Computed affinity maturation of a nanobody against a transcobalamin-like domain

The target is the transcobalamin-like C-terminal domain-containing protein from Loigolactobacillus, and the binder is a nanobody; residues in both are numbered sequentially along the chains shown.

Target sequence: MQKLVKITTIFTLSVGLLGASAQPVAAAKAKTVKAQITLTVDHKKVSTKKVTTTSKQTLMKVMKQHYQIKEDNGMITAINGHKQNTKAQKYWLYKINGKDATKGAAATYLKNNDKVSFTLNASK

Starting nanobody, the first reference: QVQLVETGGGLVQPGGSLRLSCTASGFPLRLFSTTWYRQAPGKQRELVAVIGRGGDGTNYTDSVRGRFTISRDNTKNMVYLQMNSLKPEDTAVYYCNVLGYESWGQGTQVTVSS

Modelled complex:
């Protein structure tokens, strides 16, 4: 039978002396982030979602939490069944606040009020 | 299969030059910022150079600035590292990568030795 002493020890190690409160160190490092994610396929918007995440979660993790994602080592290859096509040079790319992203979603973190637009396009 | 491939390494004397090449299969390297890294035996992999997808935004680690030049040819889907004035401390396996890509290729060995 577990004792409250074990629970108190866990709280002291993780949240300081007060015990029952949230973990202040994690809260001080992780900030709440609200963002909007839009998917466009063949020039037609197919989804818009407002998401809540933290400053410590990558865009890839956020995408996996809200969409059906296929990826190959951090490069997104399908979203909600819409697959990229290498022969047609049709790729999933994204912009943040209107600017093209130049790195994969697994290396990208969102800031509060970011507008993220994923687009499945034929390239150039 | 998404894969990055490095070529152009070899054995060279101090003061010599080499040109490394980077290409990709399964994704369009020309659409991404690309980074060269290197790893010497027993050391952590370190950043060497970065280039933006338009050929701008180049930057270098201090130990190679002025000696190495990163460049790209997007019509060939290639990124290059021109290495001049090579020193023994440049001896390493060199890798190209895209930030957020979670795998590494075999790299290409550069050995600077008399």
């Amino acid at each position: 039978m577990q004792k409250l002493v074990k629970i108190t020890t866990i709280f002291t190690l993780s949240v300081g002396l007060l015990g029952a409160s949230a973990q202040p160190v994690a809260a001080a490092k992780a900030k709440t982030v609200k963002a909007q994610i839009t998917l466009t396929v063949d020039h037609k918007k197919v989804s818009t979602k407002k998401v809540t995440t933290t400053s410590k979660q990558t865009l890839m993790k956020v995408m996996k939490q809200h969409y059906q994602i296929k990826e190959d080592n951090g490069m997104i290859t399908a979203i909600n069944g819409h697959k990229q096509n290498t022969k047609a040079q049709k790729y999933w790319l994204y912009k943040i606040n209107g600017k093209d992203a130049t790195k994969g979603a697994a290396a990208t973190y969102l800031k509060n009020n970011d507008k993220v637009s994923f687009t499945l396009n034929a390239s150039k | 299969q998404v894969q990055l491939v490095e070529t152009g390494g070899g054995l060279v004397q101090p003061g010599g030059s080499l040109r490394l090449s980077c290409t990709a299969s399964g994704f369009p390297l020309r659409l991404f910022s690309t980074t060269w890294y290197r790893q010497a035996p027993g050391k952590q992999r370190e950043l060497v150079a970065v280039i933006g997808r338009g050929g701008d935004g180049t930057n270098y680690t201090d130990s190679v600035r002025g000696r190495f030049t990163i460049s790209r040819d997007n019509t060939k889907n290639m990124v290059y590292l021109q290495m001049n004035s090579l020193k023994p401390e440049d001896t390493a396996v060199y890798y190209c990568n895209v930030l957020g890509y979670e795998s590494w290729g075999q790299g290409t060995q550069v050995t600077v030795s008399s």

The structures and effects described here all come from a structural model; they are likely, but none has been verified by experiment.

1. The first design carried two substitutions in CDR3, G100→R and Y101→R. Its predicted affinity was about the same as that of the starting nanobody, which stayed the reference. The pair puts two long, positively charged side chains where there had been a glycine, with no side chain at all, and an aromatic tyrosine. The model could not place either the starting nanobody or this design reliably on the target, so there are no trustworthy contacts to compare, and the result has no structural explanation.

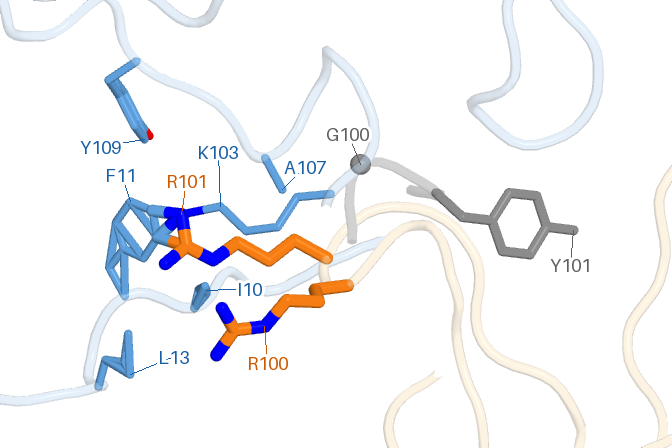
G100→R and Y101→R in CDR3, with the old binder laid onto the new pose and target residues I10, F11, L13, K103, A107 and Y109 drawn; old side chains are gray, new ones orange and the target's residues blue. Here and below, any dashes link polar atoms that lie close in one sampled model; the description keeps to bonds found in a majority of the models.

2. The next design combined G26→L and R30→L in CDR1 with V98→I in CDR3. It was a poorer predicted binder, and the starting nanobody remained the reference. G26→L adds a greasy side chain to a bare glycine, R30→L removes a positive charge, and V98→I is a mild enlargement of one hydrophobic residue into another. Again neither version had a dependable pose, so the contacts cannot say which of the three did the harm.

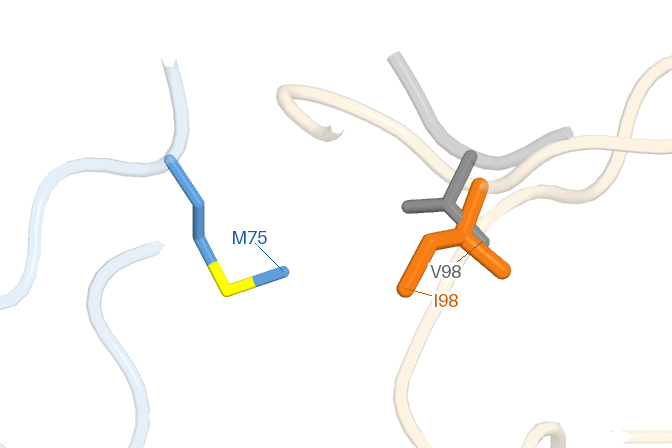
V98→I in CDR3, with the old binder laid onto the new pose and target residue M75 drawn.

3. G57→N in CDR2 was then paired with E102→G in CDR3. Computed binding was essentially unchanged, and the reference stayed as it was. The first substitution adds a small polar side chain; the second removes a negatively charged one. With no reliable placement before or after, the model does not show whether either residue met the target, or whether two effects cancelled.

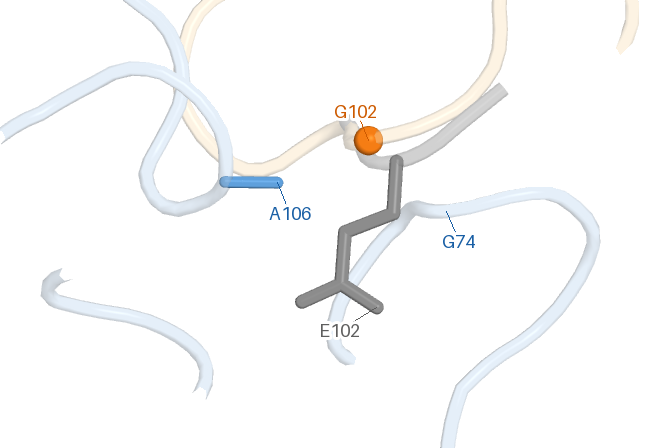
E102→G in CDR3, with the old binder laid onto the new pose and target residues G74 and A106 drawn.

4. Here F32→L in CDR1 was joined by L99→V in CDR3. Predicted affinity was higher, so both substitutions were carried into a new reference. This design could be placed on the target. V99 rested against T102 and K103, in a target loop, while L32 made only light contact with M75 and L93, on the strands. Valine is a small hydrophobic residue that may suit the nonpolar parts of T102 and K103. The earlier contacts are unknown, however, and the two substitutions were not separated.

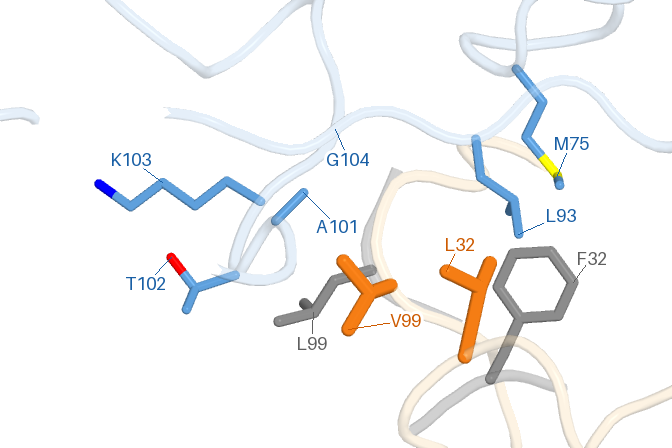
F32→L and L99→V, with the old binder laid onto the new pose and target residues M75, L93, A101, T102, K103 and G104 drawn.

5. Position 32 changed again, L32→Y, together with S103→E in CDR3. Computed binding went down sharply, and the reference was kept. In that reference, L32 lightly touched M75 and L93, and S103 sat against N73 in a target loop. The new design had no dependable pose, so the fate of those contacts is unknown. One possible reason is charge: the target's E71 and D72 lie just before N73 in its sequence, and a glutamate at 103 would bring another negative charge near them.

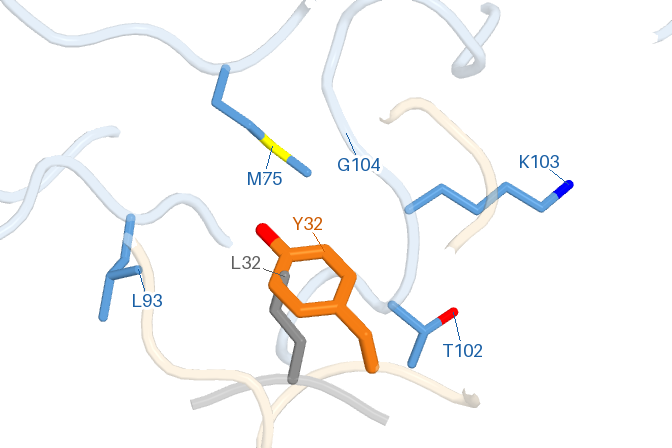
L32→Y in CDR1, with target residues M75, L93, T102, K103 and G104 drawn.

6. Two hydroxyl groups were removed next, by S33→A in CDR1 and Y101→F in CDR3. The result was a poorer predicted binder, and the reference did not change. S33 had made no steady contact with the target, whereas Y101 lay against D72, N73 and M75. Phenylalanine keeps the aromatic ring and loses only the hydroxyl, which might matter beside polar D72 and N73. That is a tentative reading, because the new design could not be placed reliably.

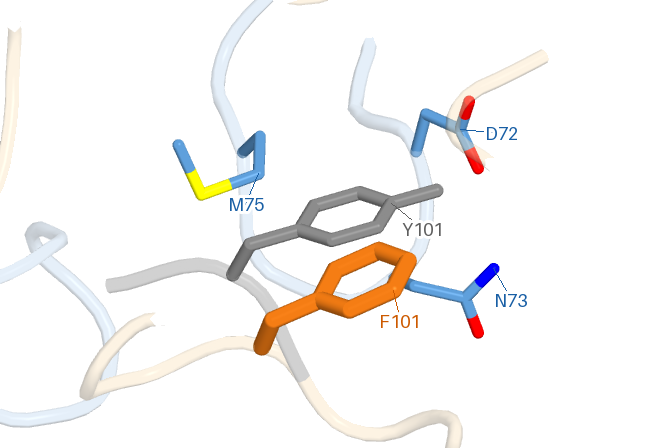
Y101→F in CDR3, with target residues D72, N73 and M75 drawn.

7. Three substitutions came together: L31→P in CDR1, R53→D in CDR2 and E102→R in CDR3. Predicted affinity was much higher, and all three were carried forward. The binder shifted on the target, and the contacts changed widely. L31 had rested on Y91, while P31 met D100. R53 had formed a salt bridge with D100, while D53 placed a like charge near it, which looks unfavorable taken alone. At 102, the backbone hydrogen bond to the backbone of N73 and the contact with N73 and G74 survived; R102 added a salt bridge with E71, though it also sat near the like-charged K64. Elsewhere, V2 gained contact with D72 and M75, and the backbone of G26 a hydrogen bond to Q84; F27 lost Y91, R30 its hydrogen bond to Q89, and V99 its contact with T102. Removing a negative charge from the neighborhood of E71 probably helped, but the gain belongs to the group.

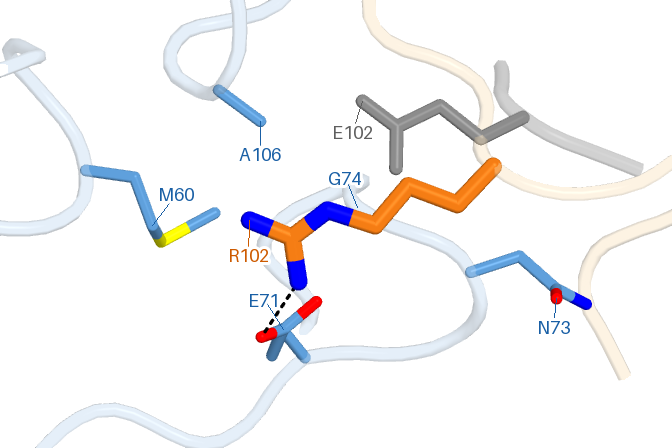
E102→R in CDR3, with target residues M60, E71, N73, G74 and A106 drawn.

8. The following design had P28→E in CDR1 and two CDR3 substitutions, Y101→F and R102→W. It was a far poorer predicted binder, leaving the reference in place. P28 had rested on Y91 and L93, Y101 on N73, and R102 had the E71, N73 and G74 contacts just described. None could be traced in the new design, which lacked a reliable pose. A charged glutamate is probably a bad match for the largely hydrophobic surface offered by Y91 and L93, but the three effects cannot be separated.

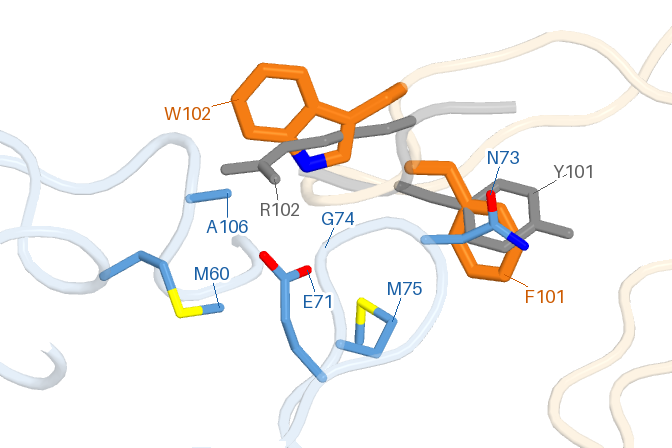
Y101→F and R102→W in CDR3, with the variant laid onto the earlier design's pose and target residues M60, E71, N73, G74, M75 and A106 drawn.

9. L32→N was a single substitution in CDR1. Computed binding went down, and the reference kept its leucine. In the shifted pose, L32 sat against T102 and K103. N32 reached more residues, M75, A101, T102, K103 and G104, but touched each only lightly. Asparagine's polar amide likely gives less hydrophobic contact than leucine's side chain. Here the effect belongs to position 32 alone.

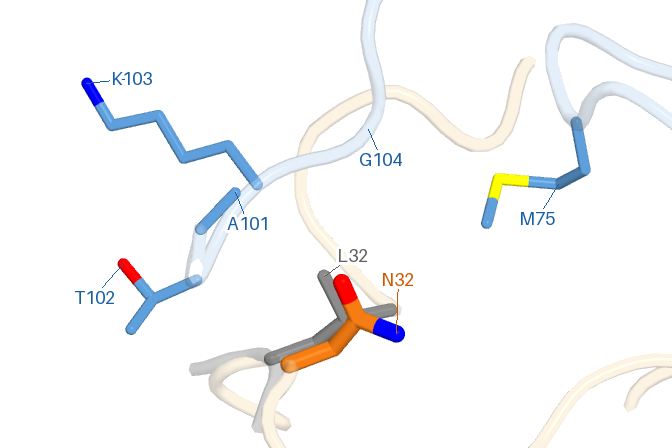
L32→N in CDR1, with target residues M75, A101, T102, K103 and G104 drawn.

10. R102→Q tested the CDR3 arginine by itself. Predicted affinity held steady, and R102 stayed in the reference. Glutamine lost the salt bridge with E71, and also the nearness to K64, but kept the backbone hydrogen bond with N73 and the contact with N73 and G74. The backbone of V2 gained a hydrogen bond to N73, and Y101 gained contact with M75. The salt bridge therefore seems to add little in the model, perhaps because repulsion from K64 offsets it.

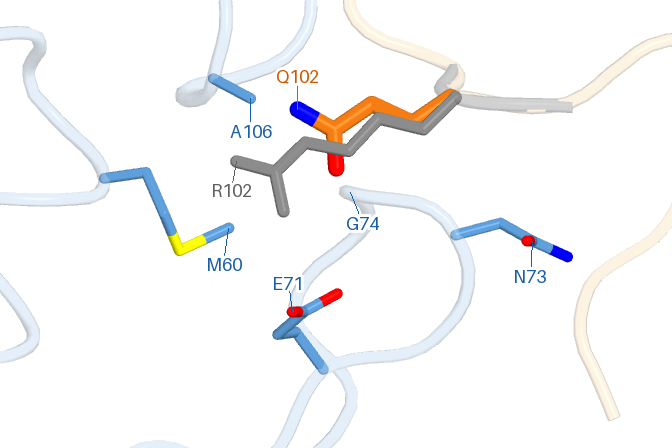
R102→Q in CDR3, with target residues M60, E71, N73, G74 and A106 drawn.

11. This design joined P31→Q in CDR1 to G100→L in CDR3. Computed binding fell steeply, and neither substitution was kept. P31 had rested on D100. G100 had lightly touched N73, G74, M75, G104, A106 and A107, and with so many neighbors there may be little room for leucine's bulk. The new design had no trustworthy pose, and the share due to P31→Q is unknown.

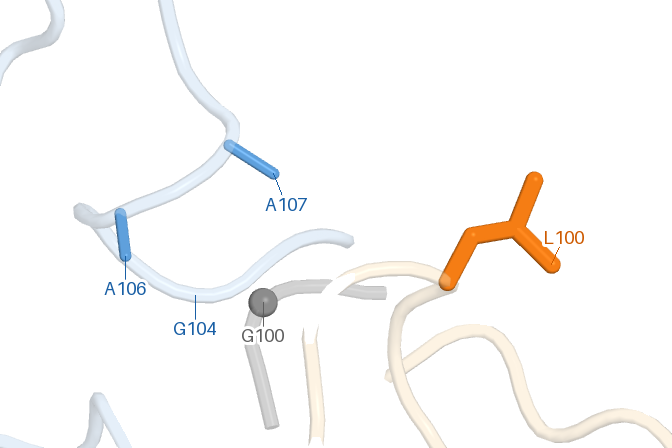
G100→L in CDR3, with the variant laid onto the earlier design's pose and target residues G104, A106 and A107 drawn.

12. P31→K was tried alone. The design was neither a better nor a poorer predicted binder, and the reference kept P31. Both side chains rested on D100. Lysine's positive charge is opposite to that of D100, yet the model showed no salt bridge, which may be why nothing was gained. D53 was no longer close to D100, but losing that like-charge proximity brought no visible benefit either.

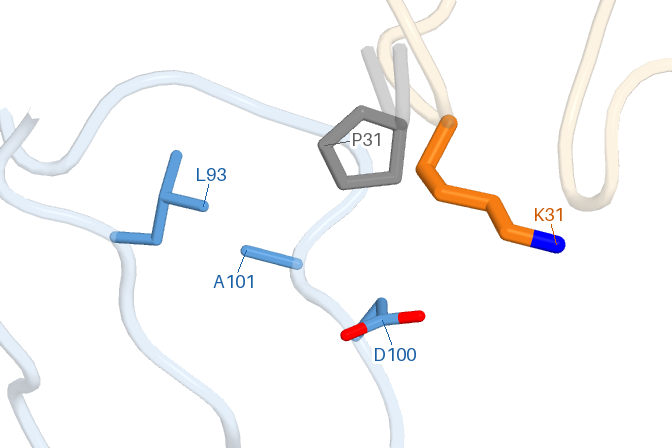
P31→K in CDR1, with target residues L93, D100 and A101 drawn.

13. L32→Y returned, this time as the only substitution. The design was a better predicted binder, and Y32 entered the reference. L32 had rested on T102 and K103; Y32 kept both and added M75 and L93. P31 also reached L93, Y101 reached M75, and the backbone of V2 formed a hydrogen bond to N73. The larger aromatic side chain probably offers more hydrophobic contact. This result also casts suspicion on S103→E for the earlier failure of L32→Y plus S103→E, although the rest of the binder had changed in between.

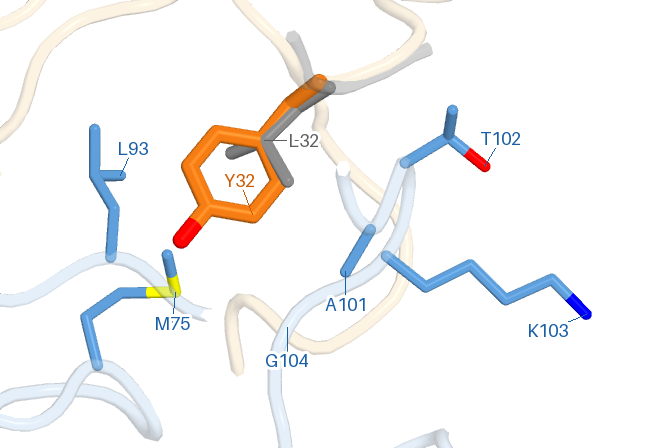
L32→Y in CDR1, with target residues M75, L93, A101, T102, K103 and G104 drawn.

14. G26→R and P31→Y in CDR1 were combined with R102→K in CDR3. Predicted affinity was lower, so the reference stood. The binder shifted. R26 rested on T86, but the backbone hydrogen bond from G26 to Q84 was gone. Y31 kept L93, lost D100 and formed a hydrogen bond to S123. K102 kept its N73 contacts but lost E71 and G74. R30 and S33 gained hydrogen bonds to Q89 and T102, and D53 contact with T102, while V2 lost D72, N73 and M75. Putting a long side chain in place of glycine at 26 may have contributed to the shift, but the contacts do not isolate a cause.

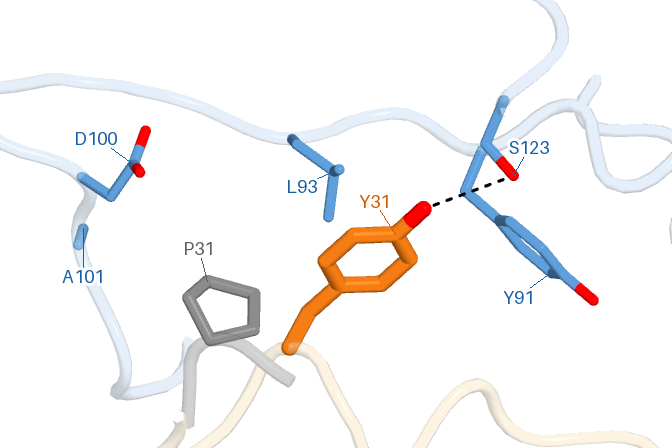
P31→Y in CDR1, with target residues Y91, L93, D100, A101 and S123 drawn.

15. Neighboring CDR1 residues changed together in P31→I and Y32→R. The design was a much poorer predicted binder, and the reference was retained. P31 had touched L93 and D100, and Y32 had rested on M75, L93, T102 and K103. No reliable pose replaced these contacts. Arginine at 32 would probably be repelled by K103, which is also positive, but the part played by P31→I is unresolved.

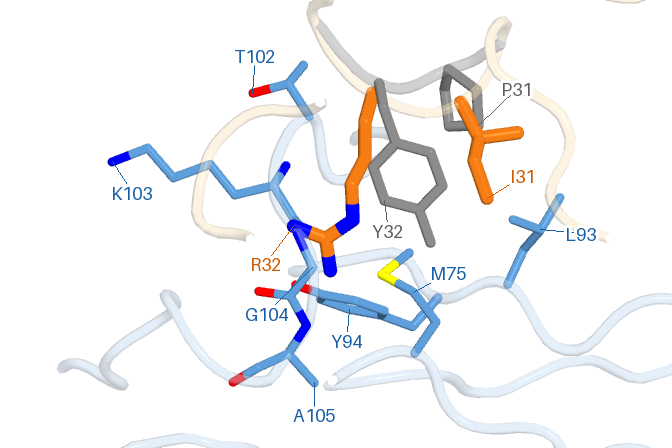
P31→I and Y32→R in CDR1, with the variant laid onto the earlier design's pose and target residues M75, L93, Y94, T102, K103, G104 and A105 drawn.

16. Y32→F in CDR1 was paired with R102→E in CDR3. Computed binding dropped heavily, and both substitutions were discarded. Y32 had its four contacts on the strands and loop, and R102 its contacts with E71, N73 and G74; the new design could not be placed dependably. Restoring a negative charge near E71 is a likely problem. Whether losing the tyrosine hydroxyl also mattered cannot be told from this pair.

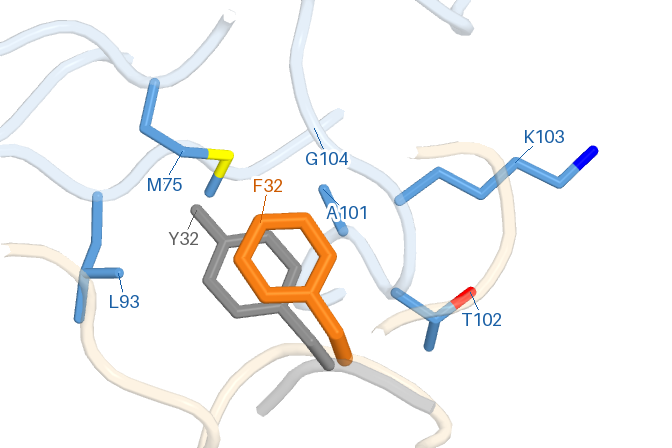
Y32→F in CDR1, with the variant laid onto the earlier design's pose and target residues M75, L93, A101, T102, K103 and G104 drawn.

The best design overall is the reference that gained Y32 in paragraph 13. It differs from the starting nanobody by L31→P, F32→Y (by way of leucine), R53→D, L99→V and E102→R, and its predicted affinity is far higher.

Final nanobody: QVQLVETGGGLVQPGGSLRLSCTASGFPLRPYSTTWYRQAPGKQRELVAVIGDGGDGTNYTDSVRGRFTISRDNTKNMVYLQMNSLKPEDTAVYYCNVVGYRSWGQGTQVTVSS

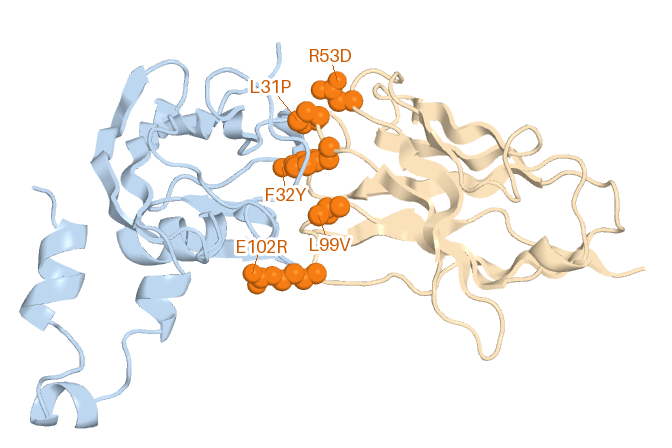
The whole final complex, with the target pale blue, the binder pale orange and the side chains that differ from the start shown as orange spheres.

For this target, the predictions favor a binder that joins CDR1 and CDR3 around the strand residues M75 and L93 and the loops at N73–G74 and D100–G104. Position 32 gives the clearest lesson: tested singly, tyrosine beat leucine, and leucine beat asparagine, so a large aromatic side chain is favored there. Arginine did badly in company and is best avoided beside K103.

At 102, arginine and glutamine were predicted to be equivalent, so the contacts with N73 and G74 appear to matter more than the salt bridge with E71. Glutamate is best avoided; tryptophan and lysine appeared only in weaker combinations. Y101, resting on N73 and M75, is worth keeping, since both designs with phenylalanine there were poorer, though neither tested it alone. Small residues look prudent at 100 and 103, as does V99 against K103, but none of these was isolated.

In CDR1, P28 suits Y91 and L93, where a charge is a risk. Position 31 accepts proline or lysine equally. G26 is best left as glycine, its backbone bonded to Q84, and R30 is worth keeping for its salt bridge with D100. D53 arrived with a successful group but sits near the like-charged D100, so its own value remains open.